# Reading a minibinder interface on a bacterial phytochrome-type protein

The target comes from a bacterial phytochrome chromophore attachment site domain-containing protein: MVQTLHSLVSSLAIAQNESELRSRFMDCARELFEAETWGWKSLNDRFEIVDCELQGVSNTILKHYQEVGCDRDPLMRFAIEHHTPVHEQIIFTSEQWQCSLIYQHVFSRYHIEHIAIAPIIGNGRLLGKMYVART

The starting design is a 91-residue minibinder: MKKDKKYFLVLKLYAIISAIELLMVMFPFSEDVIEEYEEIKEEVFEFEKNSESGGVKEDESRRRYERIMKRLDDLVEKIEEEYEEREEEEQ

Predicted structure:
Amino acid sequence: MVQTLHSLVSSLAIAQNESELRSRFMDCARELFEAETWGWKSLNDRFEIVDCELQGVSNTILKHYQEVGCDRDPLMRFAIEHHTPVHEQIIFTSEQWQCSLIYQHVFSRYHIEHIAIAPIIGNGRLLGKMYVART
Amino acid sequence: MKKDKKYFLVLKLYAIISAIELLMVMFPFSEDVIEEYEEIKEEVFEFEKNSESGGVKEDESRRRYERIMKRLDDLVEKIEEEYEEREEEEQ
Repeated sequence: MVQTLHSLVSSLAIAQNESELRSRFMDCARELFEAETWGWKSLNDRFEIVDCELQGVSNTILKHYQEVGCDRDPLMRFAIEHHTPVHEQIIFTSEQWQCSLIYQHVFSRYHIEHIAIAPIIGNGRLLGKMYVART
Repeated sequence: MKKDKKYFLVLKLYAIISAIELLMVMFPFSEDVIEEYEEIKEEVFEFEKNSESGGVKEDESRRRYERIMKRLDDLVEKIEEEYEEREEEEQ
């Protein structure tokens, strides 16, 4: 795990553009976080997703996420509001999480039980987010 | 350097910081690591503010970026040393 952190930082450091930066993160994330699902989302100035890469889960999850809407994702709202990483246990008891709309409509359908996200914030603006998840 | 290149350097720094933050949510680190991490985060924030406001020379921005990257590399080495020490003690 710790050796892969050095590899991730070194790999990201030599990236020449955002697409390469994202690809290098996606290559390292599984091992570093021992993740079953991981991803990167890029956002525009209106906080709309302009690019999304997912591994370990069907891309159909994006359709169900859109049906809920980013504005009803409590993890995303918390991370943006506090400029901090978040996992569901910081905000919710297990019962509250399992009763949430985002869990029931999106994550439970794909057997995703635990999620951590980190916003990428620059100049007071959300540029994107990284996320990792487990069953 | 051009505006796009400055924004990419800022994005790269925050991407690295976000990856470390994900790791910190998942695994405990020593207080010394957390303190250094927080100082680096403040330095990245100041670098971002200078890049956004303009008026900072391109070579100064590059030097600040390189200094932050070196500090991040040193932090990773410290994390690796602490992790290795824990594994040796657990044997």

The binder's first helix lies across a largely hydrophobic site between the target's N-terminal helices and its strands. Its second helix meets the target loop at Asn123, and its third covers the target's opening helix.

All structures here are modeled, so every effect on binding is a prediction, not a measurement. Substitutions are always in the binder, and each mutant is compared with the baseline, the best design so far.

## The first helix and its surroundings

What follows from asparagine in place of Met1, tyrosine in place of Lys3 and glutamine in place of Lys12? Only Lys12 has steady contacts, lying against target Leu12 and Ala13 and hydrogen-bonding to the nearby backbone.

The mutant is a better predicted binder and becomes the baseline. Gln12 also bonds to the backbone and reaches target Leu21. Its neutral amide may suit this spot, but no substitution is isolated.

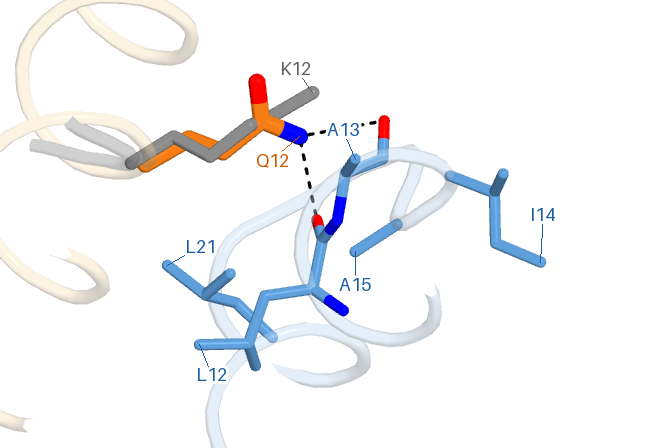
Glutamine in place of Lys12 near target Leu12, Ala13 and Leu21, with the old side chain gray, the new orange and the target blue. Only one of the repeated predictions is pictured each time, with dashes for its possible hydrogen bonds; the text goes by what most predictions agree on, which may be fewer bonds.

How does the design take methionine in place of Ala15, serine in place of Val76 and leucine in place of Glu80? Ala15 touches target Leu21 and Trp40, Val76 target Leu5 and His6, and Glu80 target Val2.

It is much less likely to bind, by the model. Met15 reaches target Phe25 and Met130 instead of Trp40, and Ser76 loses His6. Crowding at 15 and lost hydrophobic cover at 76 are both plausible causes.

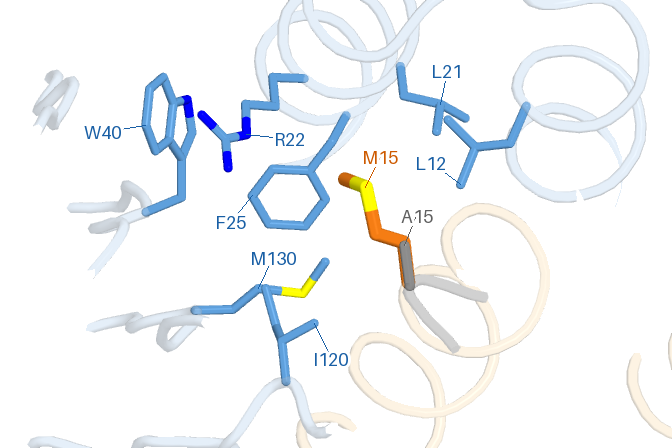
Methionine in place of Ala15 among target Leu21, Phe25, Trp40 and Met130.

What about alanine in place of Phe8, whose ring spans target Ala15 through Glu18 and Leu21?

Predicted binding is essentially unchanged. Ala8 keeps only target Gln16, suggesting that the ring contributes little despite its reach.

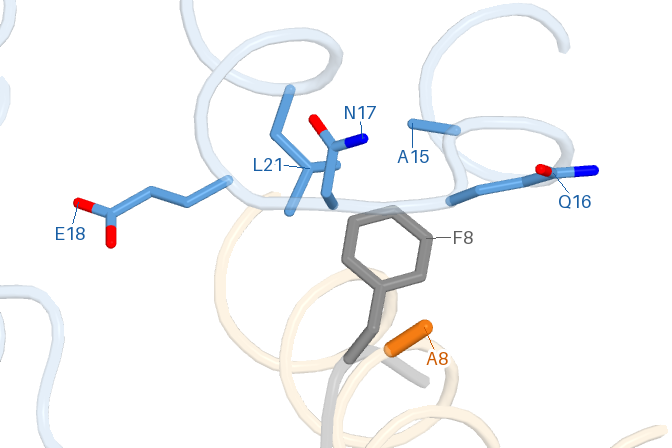
Alanine in place of Phe8 near target Gln16, Asn17 and Leu21.

What is the effect of leucine in place of Glu21, which rests on target Pro85?

The substitution is computed to be unfavorable. Leucine touches the same proline, so contacts do not explain the loss; this edge may prefer a polar group.

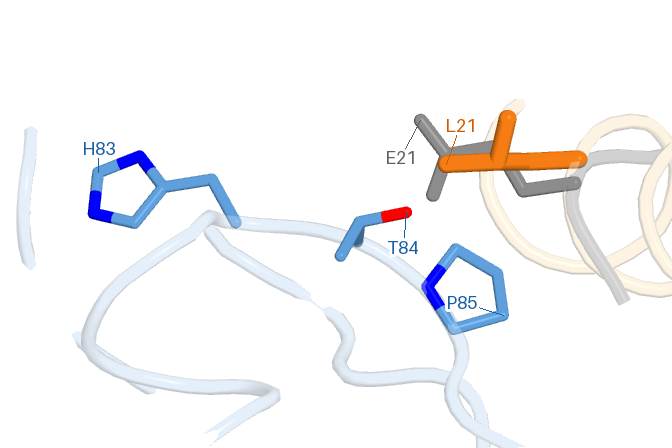
Leucine in place of Glu21 beside target Thr84 and Pro85.

Consider glycine in place of Ala19, methionine in place of Ile20 and tyrosine in place of Phe27. The originals meet target Met130, Leu5 (faintly) and Met1, respectively. What happens?

The result is a far poorer predicted binder. Tyr27 adds a hydrogen bond to target Glu34, but Gly19 only grazes the target and Met20 has no steady partner. Glycine may both leave a gap and loosen the helix.

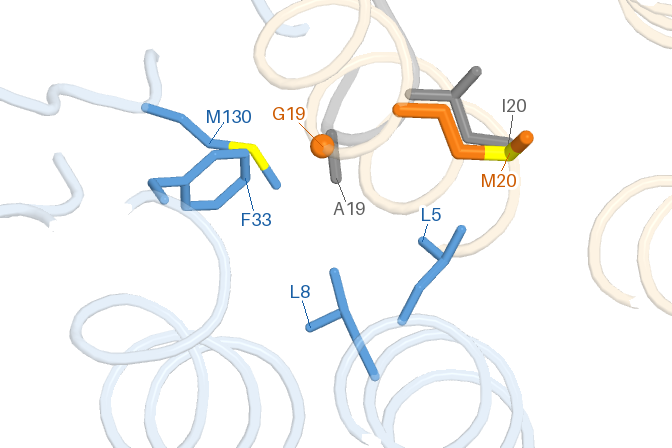
Glycine and methionine in place of Ala19 and Ile20 near target Leu5, Phe33 and Met130.

How does a mutant fare with glutamate in place of Phe8, alanine in place of Leu22 and asparagine in place of both Tyr65 and Met69? Phe8 covers the target's Gln16 loop, Leu22 nestles among target Phe33, Ala116 to Ala118 and Val132, and the others brush target Ala13.

By the model, it is far less likely to bind. No reliable pose emerges, so new contacts are unknown. Emptying the hydrophobic pocket around Leu22 is one reasonable suspect.

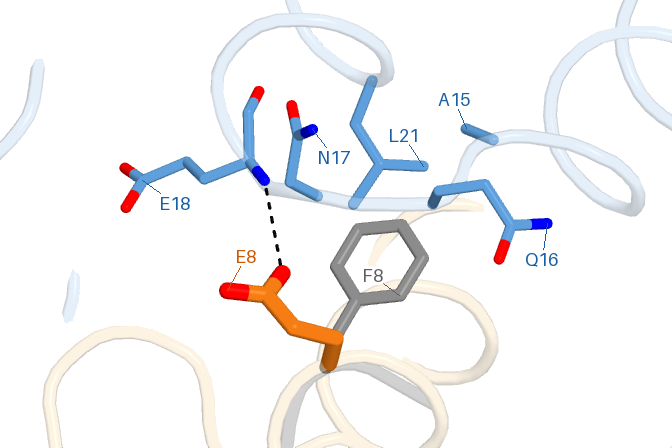
Glutamate in place of Phe8 near target Gln16, Asn17 and Glu18.

## Around target Leu5 and Phe33

What comes of methionine in place of Leu23 and aspartate in place of both Glu52 and Tyr83? Leu23 touches target Leu5 and Phe33, Glu52 hydrogen-bonds to target Asn123, and Tyr83 meets target Met1 and Val2.

The combination is computed to be neutral. Met23 adds target Met1 and Leu32, while Asp52 loses Asn123 and Asp83 keeps only Val2. Gains and losses may cancel, or all be small.

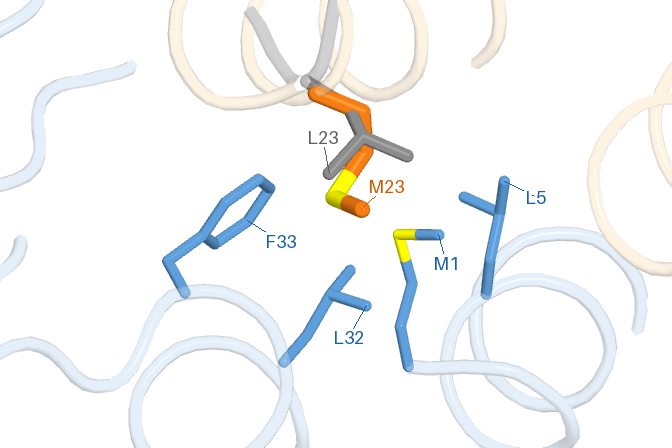
Methionine in place of Leu23 near target Leu5, Leu32 and Phe33.

What does tyrosine in place of Glu80, next to target Val2, do?

It yields a poorer predicted binder. The ring still touches only Val2, so contacts give no clear reason. Glutamate's charge may suit the start of the target's helix better.

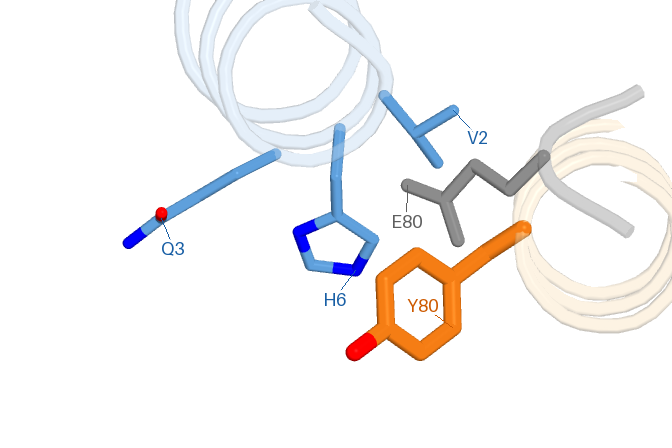
Tyrosine in place of Glu80 near target Val2, Gln3 and His6.

And phenylalanine in place of Leu23, against target Leu5 and Phe33?

This mutant is more likely to bind, by the model, and is the new baseline. Phe23 keeps both partners and adds target Leu32. Methionine also reaches Leu32, so the advantage probably lies in how a rigid, flat ring fills this hydrophobic patch.

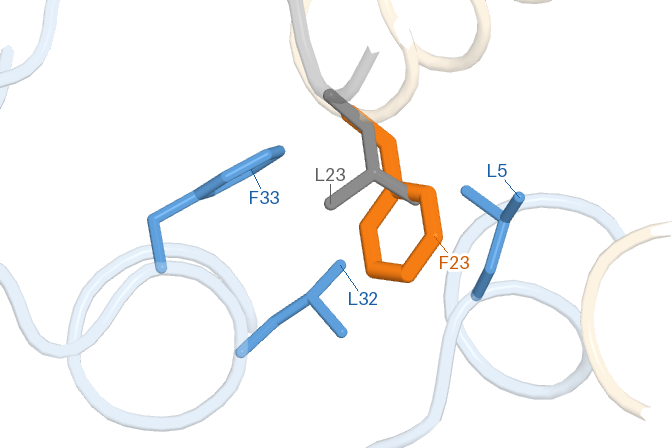
Phenylalanine in place of Leu23 among target Leu5, Leu32 and Phe33.

## The middle of the site

What results from glutamine in place of both Tyr14 and Glu80, arginine in place of Ala19 and aspartate in place of Glu48? Tyr14 lies on target Ile121 and Gly122, and Ala19 on target Leu8 and Met130. Glu48 hydrogen-bonds to target Asn123, and Glu80 now bonds to target Thr4 and the backbone of Leu5 and His6.

The set is computed to be strongly unfavorable. Gln14 bonds to the Ile121 backbone and Asp48 retains Asn123, but Gln80 loses its hydrogen bonds. Arg19 pushes in beside target Phe25 and Phe33, where burying a charge is probably costly.

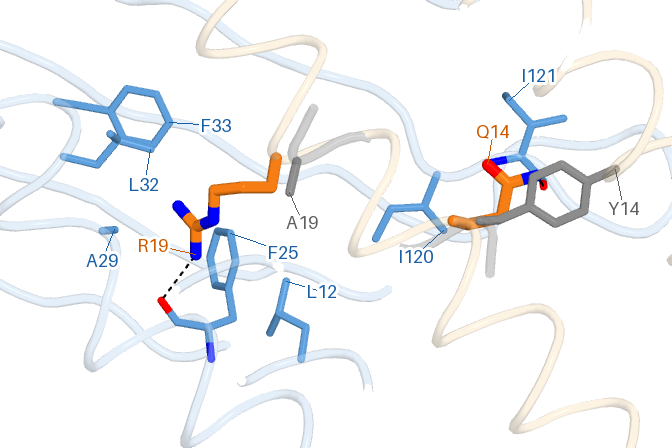
Arginine and glutamine in place of Ala19 and Tyr14 near target Phe25, Phe33 and Ile121.

Take histidine in place of Phe8, threonine in place of Ser18, valine in place of Ala19 and glutamate in place of Asp73. Phe8 and Ala19 sit as before, while Ser18 hydrogen-bonds to the target's Pro119 backbone and Asp73 to target His6. What changes?

The mutant is about as likely to bind, by the model. Both bonds disappear, but His8 bonds to the target's Ala15 backbone, Thr18 gains target Ala118 and Val19 gains target Phe25. Position 19 apparently accepts a small hydrophobic branch.

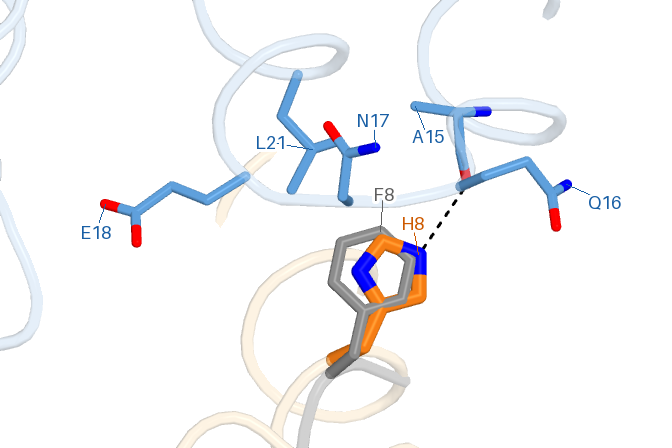
Histidine in place of Phe8 near target Ala15, Gln16 and Asn17.

What happens with tyrosine in place of Ala15, valine in place of both Ile16 and Leu22, and glutamate in place of Ala19? Ala15 touches target Leu21, and Ile16 target Val9, Leu12 and Ala13; Ala19 and Leu22 occupy their hydrophobic niches.

A much poorer predicted binder results. Tyr15 gains partners, including target Trp40, but Val16 loses Ala13, Val22 loses the target's strands and Glu19 faces target Leu12, Phe25 and Cys28. Bulk, buried charge and an underfilled pocket could all contribute.

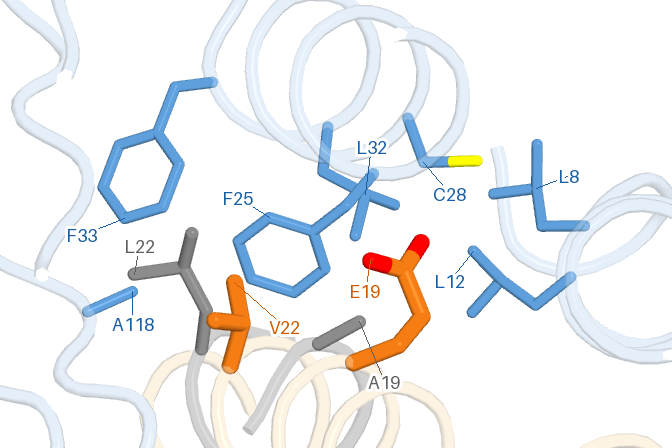
Valine and glutamate in place of Leu22 and Ala19 near target Leu12, Phe25 and Phe33.

## The flanking helices and the target's strands

How does the binder respond to tyrosine in place of Lys41, aspartate in place of both Phe45 and Glu48, and phenylalanine in place of Asp73? Lys41 has no steady partner, Phe45 grazes target Asn123, Glu48 bonds to its backbone and Asp73 bonds to target His6.

These substitutions are computed to be favorable and carry forward into the baseline. Tyr41 hydrogen-bonds to the target's Ile121 backbone, both aspartates bond to Asn123, and Phe73 covers target His6, Val9, Ser10 and Ala13. Either the polar network or the new packing could be responsible.

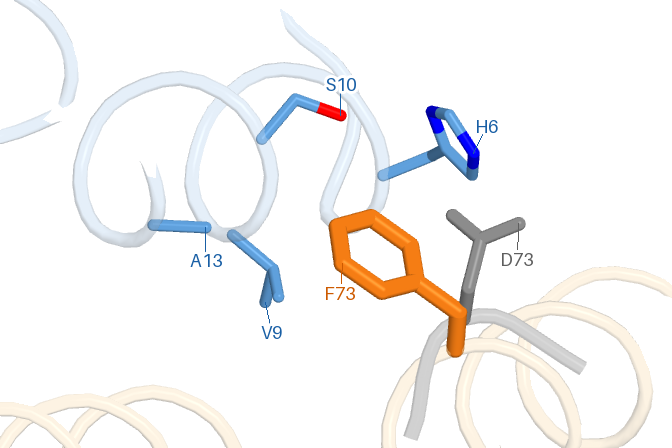
Phenylalanine in place of Asp73 along target His6, Val9, Ser10 and Ala13.

What of tyrosine in place of Leu11, leucine in place of Val25 and phenylalanine in place of Tyr65? Leu11 meets target Glu18 and Leu21, Val25 target Pro85 to His87, and Tyr65 skims target Ala13.

The mutant is a comparable predicted binder. Tyr11 adds target Trp40 and Leu127, while the others keep their partners. These positions seem to tolerate the changes without profiting.

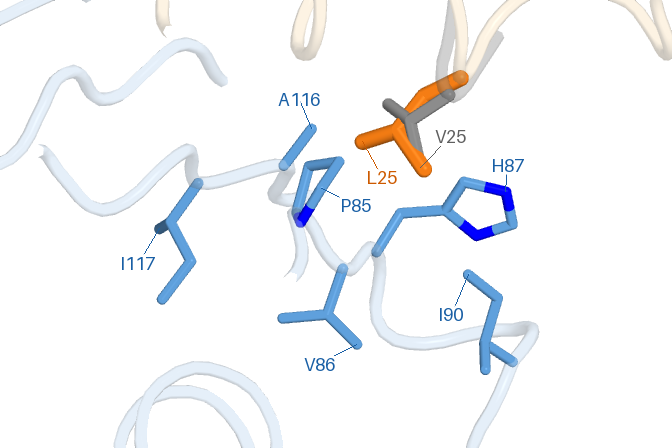
Leucine in place of Val25 beside target Pro85, Val86 and His87.

What follows from lysine in place of Tyr14, histidine in place of Glu21, alanine in place of Glu46 and glutamate in place of Asp48? Tyr14 lies on target Ile121 and Gly122, Glu21 on target Pro85, and Asp48 bonds to target Asn123; Glu46 has no steady contact.

The computed effect is negligible. Lys14 bonds to the Ile121 backbone, His21 adds target Thr84 and Glu48 retains Asn123. These edges appear to accept varied polar residues.

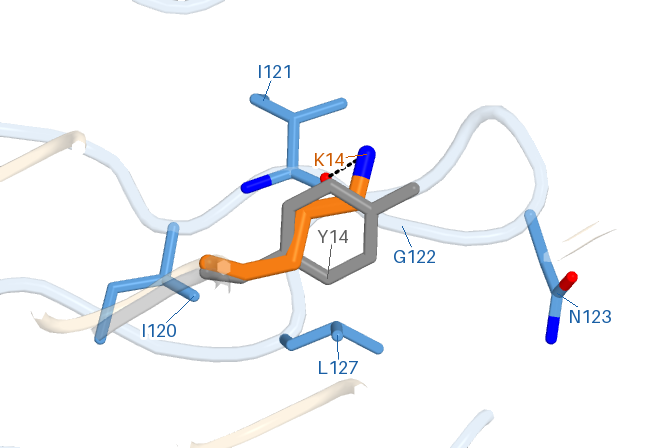
Lysine in place of Tyr14 near target Ile121, Gly122 and Asn123.

How about alanine in place of Leu22, glutamate in place of Asp48 and glutamine in place of Lys49? Leu22 sits between target Phe25, Phe33 and the strands, while the others contact target Asn123.

The model makes this mutant much less likely to bind. Ala22 keeps only Phe33, and Gln49 loses Asn123. Since Glu48 keeps its bond and is tolerated in other designs, the emptied pocket is the likeliest cause.

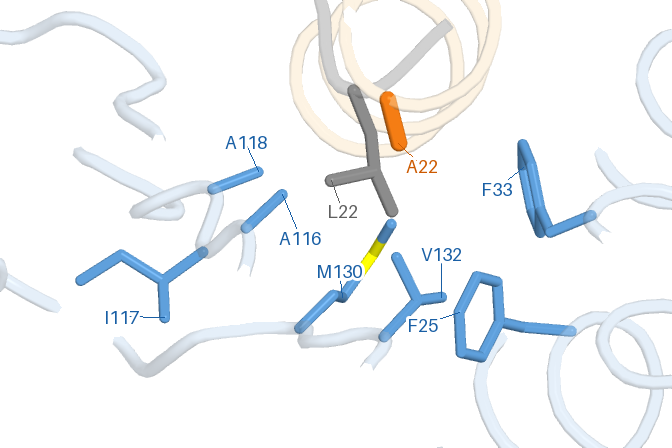
Alanine in place of Leu22 near target Phe25, Phe33, Ala118 and Val132.

What comes of glutamate in place of Ala19, valine in place of Ile20 and leucine in place of both Phe73 and Ile79? Ala19 touches target Leu8 and Met130, while the others line the target's opening helix.

Together they are computed to be highly unfavorable. Glu19 sits among target Leu8, Phe25 and Met130, Leu73 loses target Ser10 and Ala13, and Val20 and Leu79 hardly reach the target. Buried charge and thinner packing probably both matter.

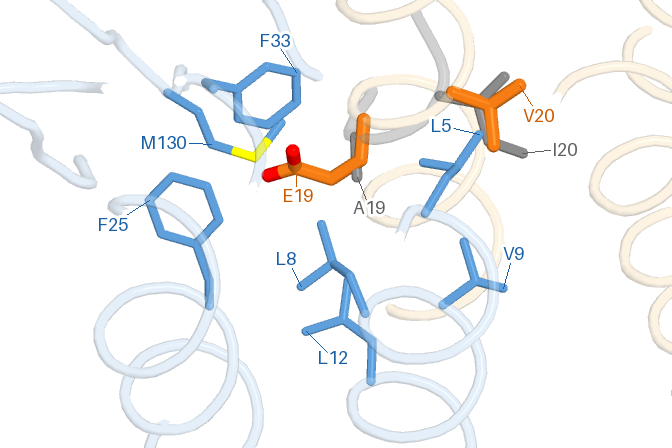
Glutamate and valine in place of Ala19 and Ile20 near target Leu8, Val9 and Met130.

What is the outcome of serine in place of Leu11, leucine in place of Tyr14, alanine in place of Leu22 and tyrosine in place of Phe23? The originals cover target Leu21, Ile121, the Val132 pocket and the Leu32–Phe33 patch, respectively.

The mutant is a far poorer predicted binder. Ser11 makes only glancing contact, Leu14 loses target Gly122, Ala22 keeps only Phe33 and Tyr23 loses it. The pattern again points to position 22, without isolating it.

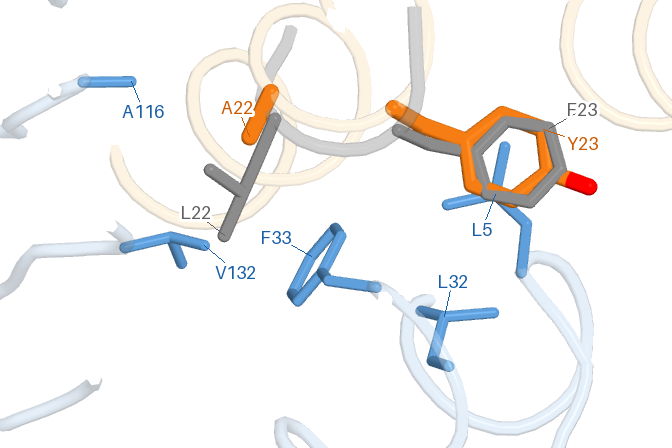
Alanine and tyrosine in place of Leu22 and Phe23 near target Leu32, Phe33 and Val132, with the old binder laid onto the new pose.

What does lysine in place of Gln12 do? The glutamine bonds to the backbone of target Leu12, Ala13 and Ala15 and touches target Leu21.

It is computed to make no real difference. Lys12 keeps these contacts except Leu12. Either side chain seems to serve, which casts doubt on glutamine as the source of the first mutant's gain.

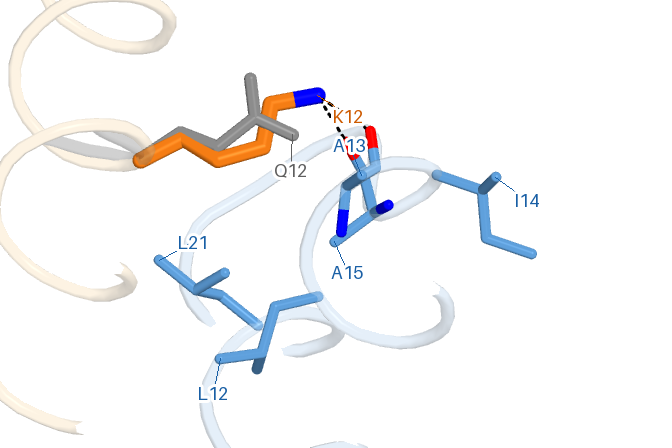
Lysine in place of Gln12 near target Ala13, Ala15 and Leu21.

## What the target wants

The best design carries Asn1, Tyr3, Gln12, Phe23, Tyr41, Asp45, Asp48 and Phe73. It is a far better predicted binder than the start, with a confidently modeled interface: NKYDKKYFLVLQLYAIISAIELFMVMFPFSEDVIEEYEEIYEEVDEFDKNSESGGVKEDESRRRYERIMKRLFDLVEKIEEEYEEREEEEQ

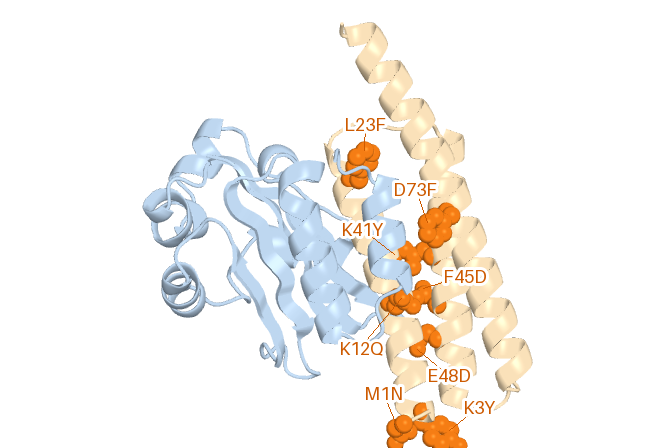
The final complex, with the target pale blue, the binder pale orange and changed side chains as orange spheres.

The predictions favor a hydrophobic core on the binder's first helix: leucine at 22 reaching the target's strands, phenylalanine at 23 against target Leu5, Leu32 and Phe33, and small nonpolar residues at 15 and 19. On the flanks, they favor Phe73 over the target's opening helix, glutamate at 80 near that helix's start, and hydrogen-bonding side chains at 41, 45 and 48 facing target Ile121 and Asn123. Binder positions 8, 12 and 14 look more permissive.

They argue against shortening Leu22, adding bulk at 15, and placing charge or glycine at 19, although those lessons rest on combined substitutions. Leucine at 21 and tyrosine at 80 are each computed to be unfavorable alone.